# Substitutions in a nanobody designed against a DUF2384 protein

The starting design was a 119-residue nanobody (VHH) modelled on a DUF2384 domain-containing protein from Pseudomonadaceae. All structures here were computed, and every verdict on binding is a prediction from a modelled interface rather than a measurement.

Target: MHTFVKHISGKYLIELPEQLVRSMHITAGDRLYIWEVTADGMKRIVVTSSPVHPEAPSMSDACHENHYQVQQLENLALTIFSSREMADRWLSNPKGYLNGLSPLEAARGGRMDEVMERLAQLKSGYF

Starting design: QVQLQESGGGLVQSGGSLRLSCAASRNIQDIQAVGWYRQAPGNQRELVASIFSGGHTNYVDSVKGRFTISRDIAENTVYLQMNSLNPEDTAVYYCKGAELLDDGIVKYWGKGTQVTVSS

This is the structural model for those sequences.
Amino acid sequence: MHTFVKHISGKYLIELPEQLVRSMHITAGDRLYIWEVTADGMKRIVVTSSPVHPEAPSMSDACHENHYQVQQLENLALTIFSSREMADRWLSNPKGYLNGLSPLEAARGGRMDEVMERLAQLKSGYF
Amino acid sequence: QVQLQESGGGLVQSGGSLRLSCAASRNIQDIQAVGWYRQAPGNQRELVASIFSGGHTNYVDSVKGRFTISRDIAENTVYLQMNSLNPEDTAVYYCKGAELLDDGIVKYWGKGTQVTVSS
């Protein structure tokens, strides 16, 4: 999809495609934030619905840190379950208290604390 | 429904030893934690030691070096070896199992066994 820049009454305007408005749930009067982002020698215009800069701690960096934390979760589970297979099964099965996510899905999706709390309760002996 | 049955309690002189047994009605490799707890008259039930199905163990400071938790997987039994007993160890000892299920932690208690340490 694409749009054109229009110059009307001293203003530069772009028309948002209706498809984008529906998918992003944009309503008239909503505030959008516009950023100039340079990556790999290319300038981009990025439009966000929040005031958070698109180059704030990147998803790539978050993925690397999350990978290490997921490994710590897996190691903790191995101290609790009798085999790697049993630990992997528990970590991969959907849980009601995680709204149908598996512990691995929840941990990768930023809910690591909720997953870790369940295991810590068991290890503490005070549950 | 998992059942836990404690045995091995009794009367022992100070400095003596006892071995408690907790027999489970199912494979203890499927029970993620088994713990020994104790309750003296007028007190709350307190943790003594835990063993996890992965083999890791925990002890409270007051029993470290005197008590050893262990298991026999073939017999579906968890043991608590209690050495150098003193009158402060007098209590009802309970076995507790916990399983990590999809809906949380399922817990079950044994009926308890009395340990009395005379001076």

Residues are numbered sequentially along each chain, not by an antibody scheme.

The binder's CDR2 lay along target T79–S82, hydrogen bonding to the backbone. Binder Q32 in CDR1 and L100 in CDR3 met at target F81, while A33, F52 and L100 surrounded target L122. The binder's framework and CDR3 held the target's tail, G125–F127, and binder D102 formed a salt bridge with target K95. Each trial was compared with the baseline, the best design up to that point.

## Trial 1: S53N

Binder S53, in CDR2, hydrogen bonded to the backbone of target I80 and S82. Asparagine here was predicted to be deleterious. N53 kept the backbone-to-backbone bond to I80 and rested against F81 and S82, but lost the other bonds. Its larger amide may have fitted poorly so near the target's main chain.

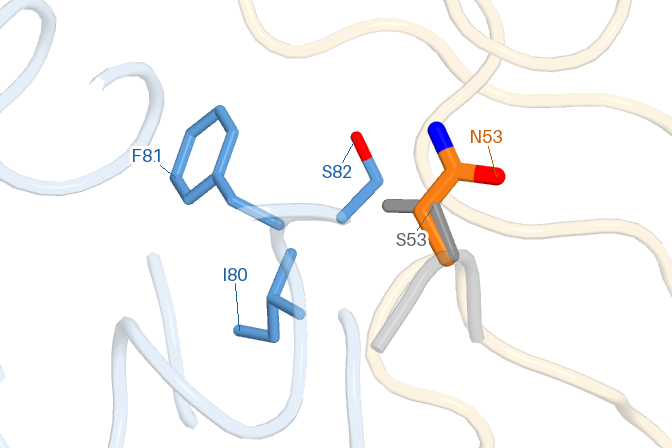
S53N beside target I80, F81 and S82, with the old side chain gray, the new one orange and target residues blue. Each close-up shows one of several predicted models, with close polar atoms joined by dashes; the text follows the consensus of the predictions, so the two can differ.

## Trial 2: F52L

Binder F52, in CDR2, packed against target L122 and K123. Leucine came out ahead in the prediction and entered the baseline. L52 contacted I80 and K123, while binder A33 traded target L122 for F127. A smaller, still nonpolar side chain probably settled more easily between these two stretches of the target.

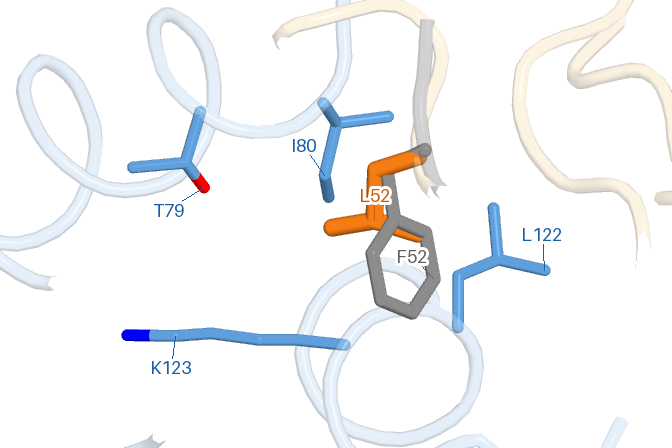
F52L near target T79, I80, L122 and K123, with the old binder laid onto the new pose.

## Trial 3: I105V

Binder I105, in CDR3, leaned on target R118. The predicted effect of valine was neutral, and isoleucine stayed. V105 only grazed R118, suggesting that this contact contributed little at that stage.

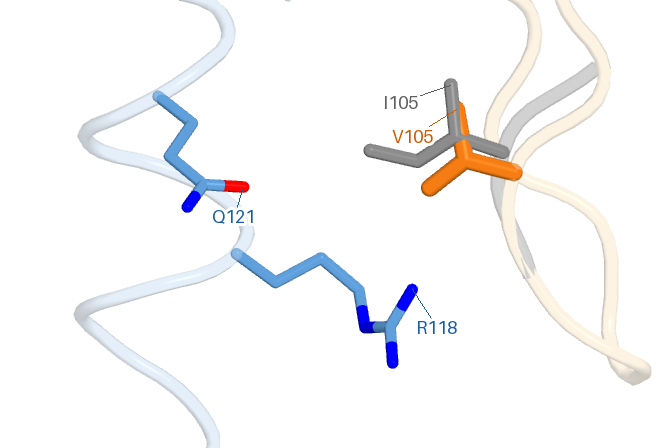
I105V with target R118 and Q121.

## Trial 4: L52H

Binder L52 sat between target I80 and K123. The histidine variant was expected to be a much weaker binder. H52 kept both contacts, added L122 and hydrogen bonded to the backbone of L122 and K123. Those bonds may not have repaid the cost of stripping water from a polar ring in a largely nonpolar spot.

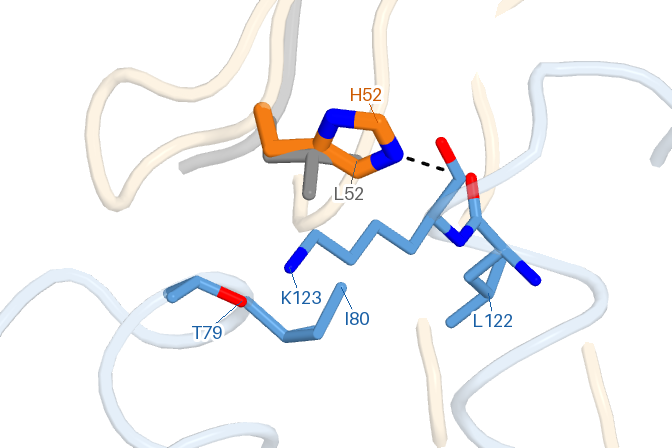
L52H among target T79, I80, L122 and K123.

## Trial 5: D102Y

Binder D102, in CDR3, was salt-bridged to target K95. Tyrosine outperformed it in silico and was carried forward. Y102 lay across P94, K95 and G96 and made a backbone-to-backbone hydrogen bond with G96, while binder I105 gained target L122. Covering this loop with a flat ring was apparently worth more than a charge pair, which water can readily weaken.

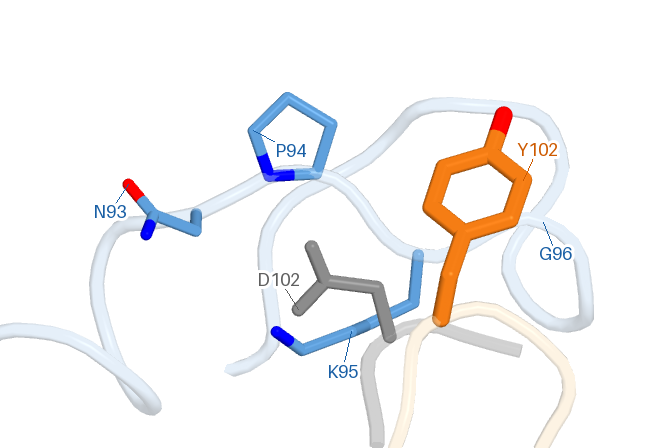
D102Y against target N93, P94, K95 and G96.

## Trial 6: Q29L

Binder Q29, in CDR1, brushed target S82 and M86. Leucine was predicted to be neutral and was not kept. L29 packed against S82, but a small polar residue probably offered it little hydrophobic surface.

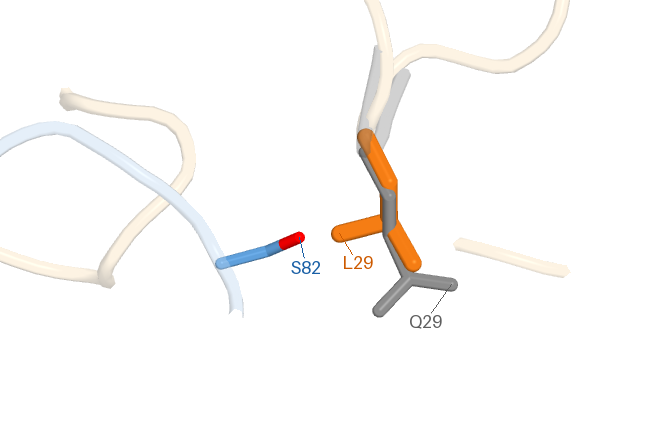
Q29L next to target S82.

## Trial 7: L100I

Binder L100, in CDR3, nestled among target F81, W90 and L122. Isoleucine came out far behind in the prediction. I100 retained W90 and L122 but lost F81. The two isomers are similarly hydrophobic, so shape was the likely cause: isoleucine branches closer to the backbone and fills a pocket differently.

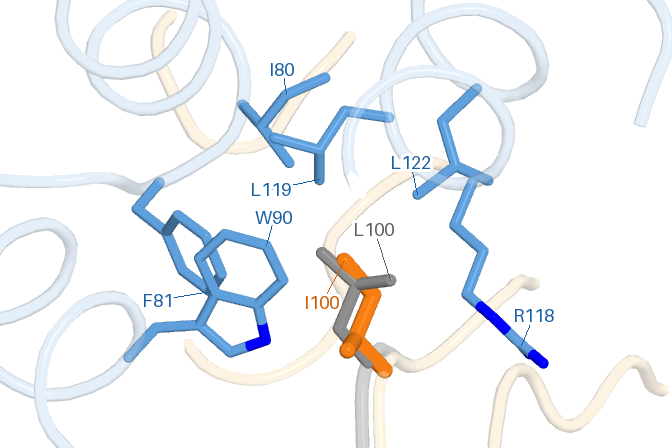
L100I amid target I80, F81, W90, R118, L119 and L122.

## Trial 8: G54Y

Binder G54, in CDR2, made a backbone-to-backbone hydrogen bond with target I80. The predicted effect of tyrosine was strongly negative. Y54 preserved the bond and added packing on T79, so the contacts did not explain the drop. A bulky ring may have strained this closely fitted turn.

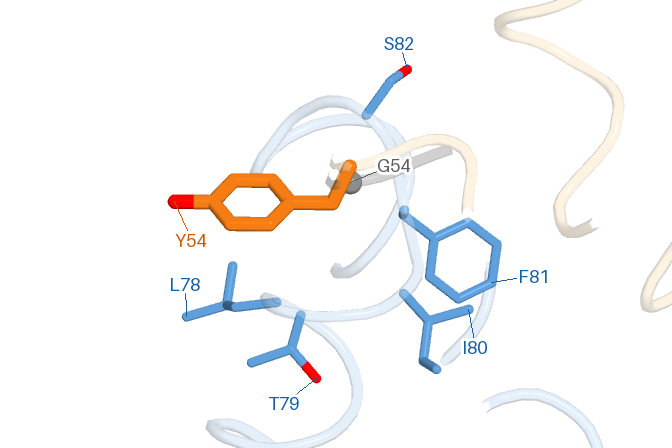
G54Y along target L78, T79, I80, F81 and S82.

## Trial 9: S53A+G54A+A98G

Binder S53 and G54 both bonded to the backbone of target I80, and S53 also to that of S82. In CDR3, A98 touched target F127. The combination was predicted to be beneficial, and all three substitutions joined the baseline.

Both alanines kept the I80 backbone bonds, with A53 packing on F81 and S82, and A54 on T79 and I80. G98 made only glancing contact with L122 and F127, while binder I105 gained F127. Methyl groups may have added packing without crowding, but no substitution could be credited individually.

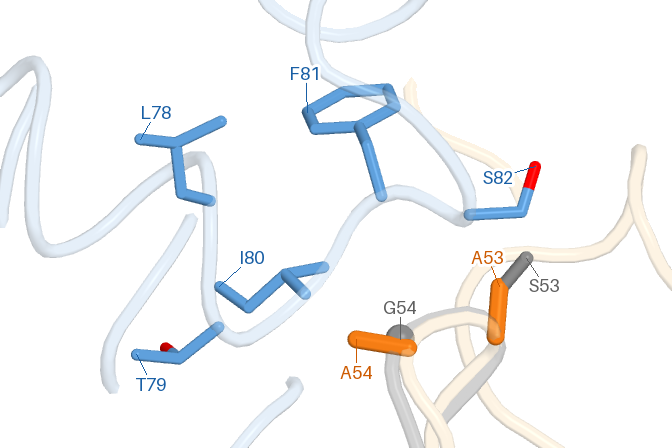
S53A and G54A along target L78, T79, I80, F81 and S82.

## Trial 10: D30N+L52N+L100P

Binder D30, in CDR1, grazed target M86, L52 contacted I80 and K123, and L100 occupied the pocket of F81, W90 and L122. This variant underperformed badly in silico, and no reliable bound arrangement emerged. Losing two nonpolar anchors was a plausible cause, as was proline's constraint on CDR3, but the effects could not be separated.

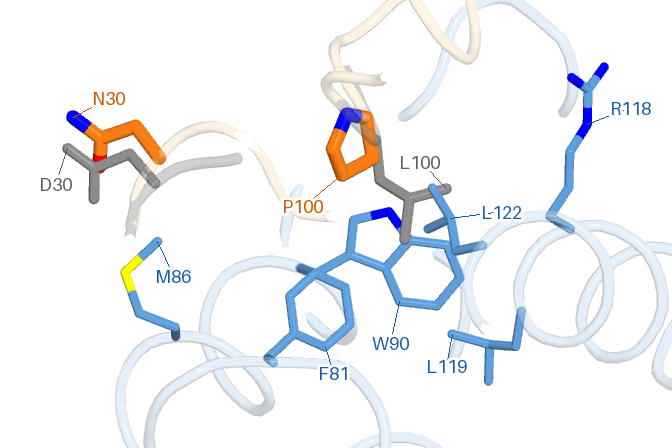
L100P and D30N with target F81, M86, W90, R118, L119 and L122.

## Trial 11: N58G+G98I+D103E

Binder N58, in CDR2, hydrogen bonded to the backbone of target S124. In CDR3, G98 lightly touched target L122 and F127, and D103 skimmed G96 and Y97. The variant was expected to be a far weaker binder.

G58 had no lasting contact, and E103 remained marginal. I98 packed on L122 and F127, the very residues that binder I105 lost. The new bulk may have displaced a useful neighbor, though the missing N58 bond could also have mattered.

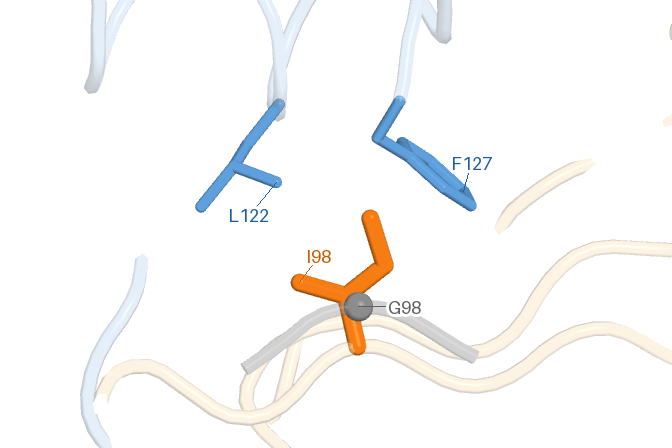
G98I beside target L122 and F127.

## Trial 12: A54F+H56N+I105N

Binder A54 packed on target T79 and I80, H56 on T79, and I105 on R118, Q121, L122 and F127. Together the substitutions were predicted to be strongly deleterious.

The binder shifted. F54 lost the I80 backbone bond and met M86, N56 bonded to the backbone of T79 and I80, and N105 only brushed R118. Binder Q32 also lost target I80 and F81. Bulk at 54 and polarity at 105 were both plausible causes.

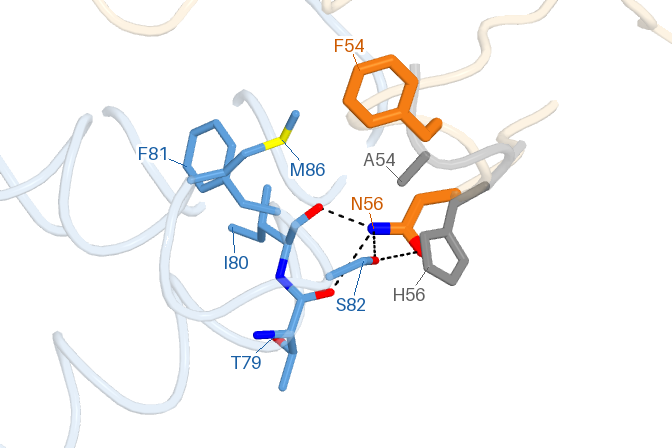
A54F and H56N near target T79, I80, F81, S82 and M86, with the old binder laid onto the new pose.

## Trial 13: D30T

Binder D30 had only a faint contact with target M86. Threonine came out level in the prediction, so aspartate remained. T30 packed on M86, but this patch was probably too peripheral to matter.

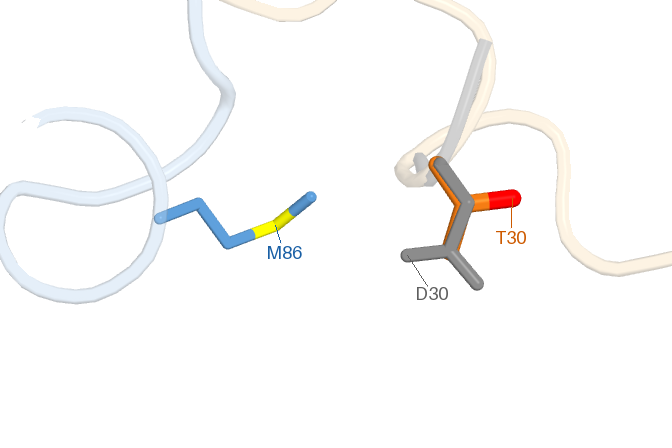
D30T next to target M86.

## Trial 14: L100W

Binder L100 packed against target F81, W90 and L122. Tryptophan had a large negative predicted effect. W100 touched F81, L122 and F127, and its backbone bonded to W90, but binder Q32, A33 and Y37 lost contacts with target I80, L122 and G125, respectively. The ring was probably too large to fit without disturbing its surroundings.

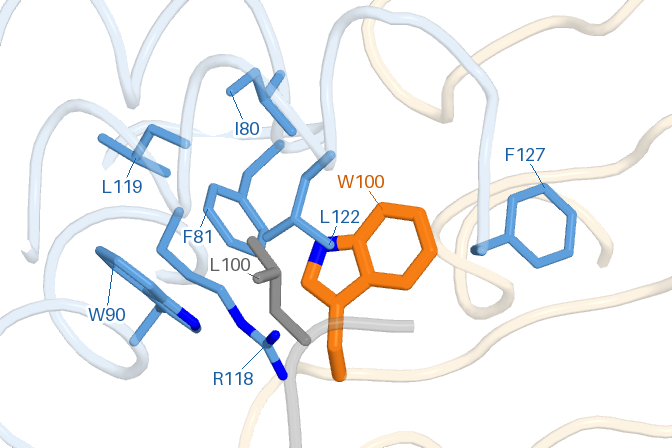
L100W amid target I80, F81, W90, R118, L119, L122 and F127.

## Trial 15: A33I

Binder A33, in CDR1, touched target L122 and F127. The isoleucine variant was expected to be a stronger binder and became the baseline. I33 kept the same partners, likely filling spare room between them. Binder Q32 gained target L122, L100 gained L119, and K96 bonded to the G125 backbone, although binder L47 and N58 each lost a contact.

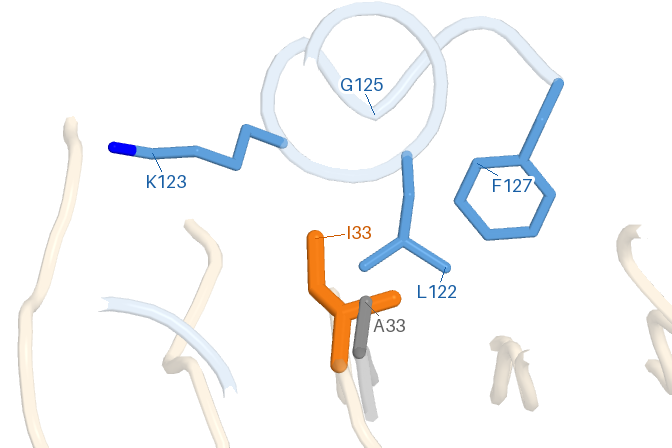
A33I among target L122, K123, G125 and F127.

## Trial 16: G98R

Binder G98 lay just within reach of target L122 and F127. Arginine underperformed by a wide margin in silico. R98 packed on L122 and bonded to its backbone, but binder K96 lost its bonds to the backbone of target G125 and F127, and L52 lost I80. A long, charged side chain probably crowded this nonpolar patch and unsettled the grip on the tail.

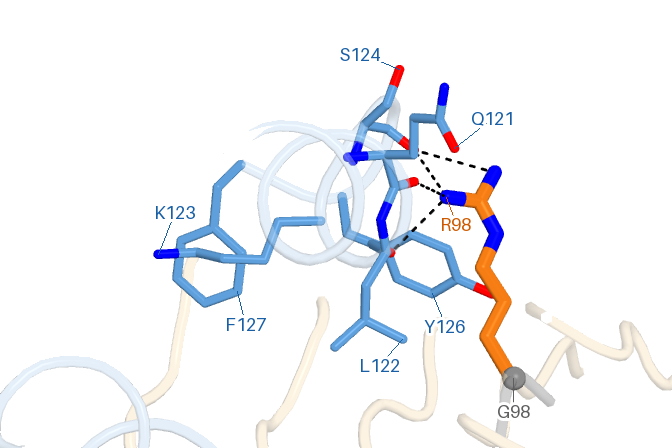
G98R with target Q121, L122, K123, S124, Y126 and F127.

## Trial 17: L52N

Binder L52 bridged target I80 and K123. Asparagine, now on its own, came out behind in the prediction. N52 exchanged that packing for hydrogen bonds to the backbone of T79 and L122, and binder A53 lost its bond to target I80. As with histidine, polar bonds seemed a poor replacement for a nonpolar fit.

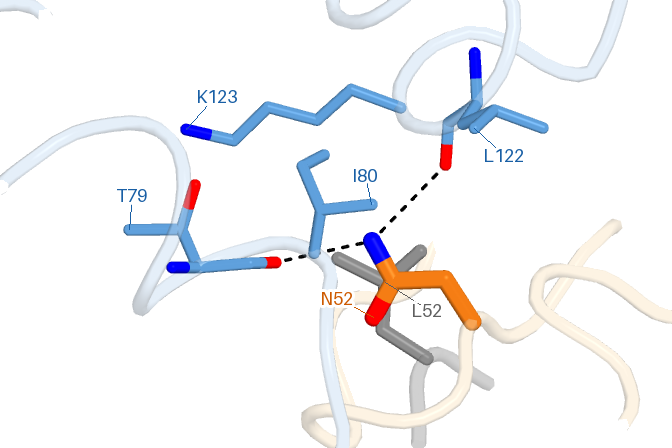
L52N among target T79, I80, L122 and K123.

## Trial 18: D103S

Binder D103, in CDR3, skimmed target G96 and Y97. Serine was predicted to be neutral, leaving the baseline unchanged. S103 barely reached Y97, suggesting that the charge here added little.

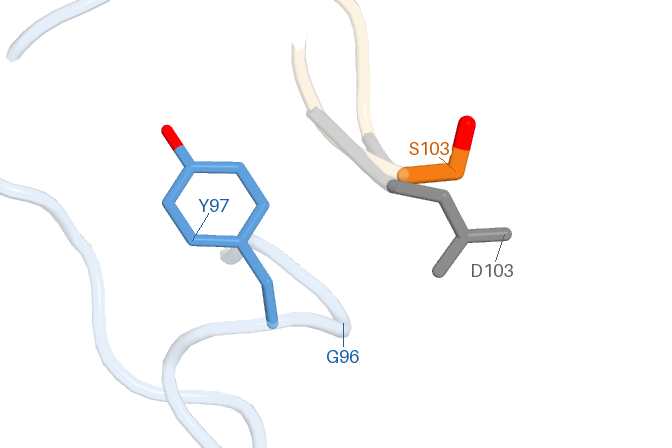
D103S near target G96 and Y97.

## The final design

The best design was the one from trial 15, carrying A33I+F52L+S53A+G54A+A98G+D102Y. It came out far ahead of the start in the prediction, with a confidently modelled interface.

Final design: QVQLQESGGGLVQSGGSLRLSCAASRNIQDIQIVGWYRQAPGNQRELVASILAAGHTNYVDSVKGRFTISRDIAENTVYLQMNSLNPEDTAVYYCKGGELLYDGIVKYWGKGTQVTVSS

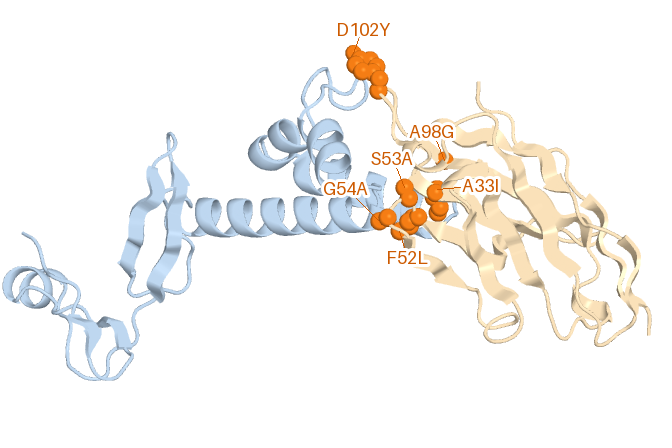
The final complex, with the target pale blue, the binder pale orange and side chains that differ from the start as orange spheres.

## What this target wants

The predictions favored closely fitted nonpolar side chains around target I80, F81, W90, L122 and F127. On the binder, that meant leucine at 100 and 52, isoleucine at 33, and probably a nonpolar residue at 105. Tyrosine at 102 was preferred to aspartate over the target's P94–G96 loop.

Small residues were favored at binder 53 and 54, where the backbone bonded to target I80, and at 98, beside target L122 and F127. Binder Y37, L47, K96 and K107 held the target's tail and were never varied. Binder 29, 30 and 103 tolerated the single substitutions tried.

The predictions argued against polar residues at binder 52, bulk at 54 or 98, and reshaping or enlarging L100. New hydrogen bonds and extra contacts were no guarantee of predicted benefit, especially when neighboring residues lost their own.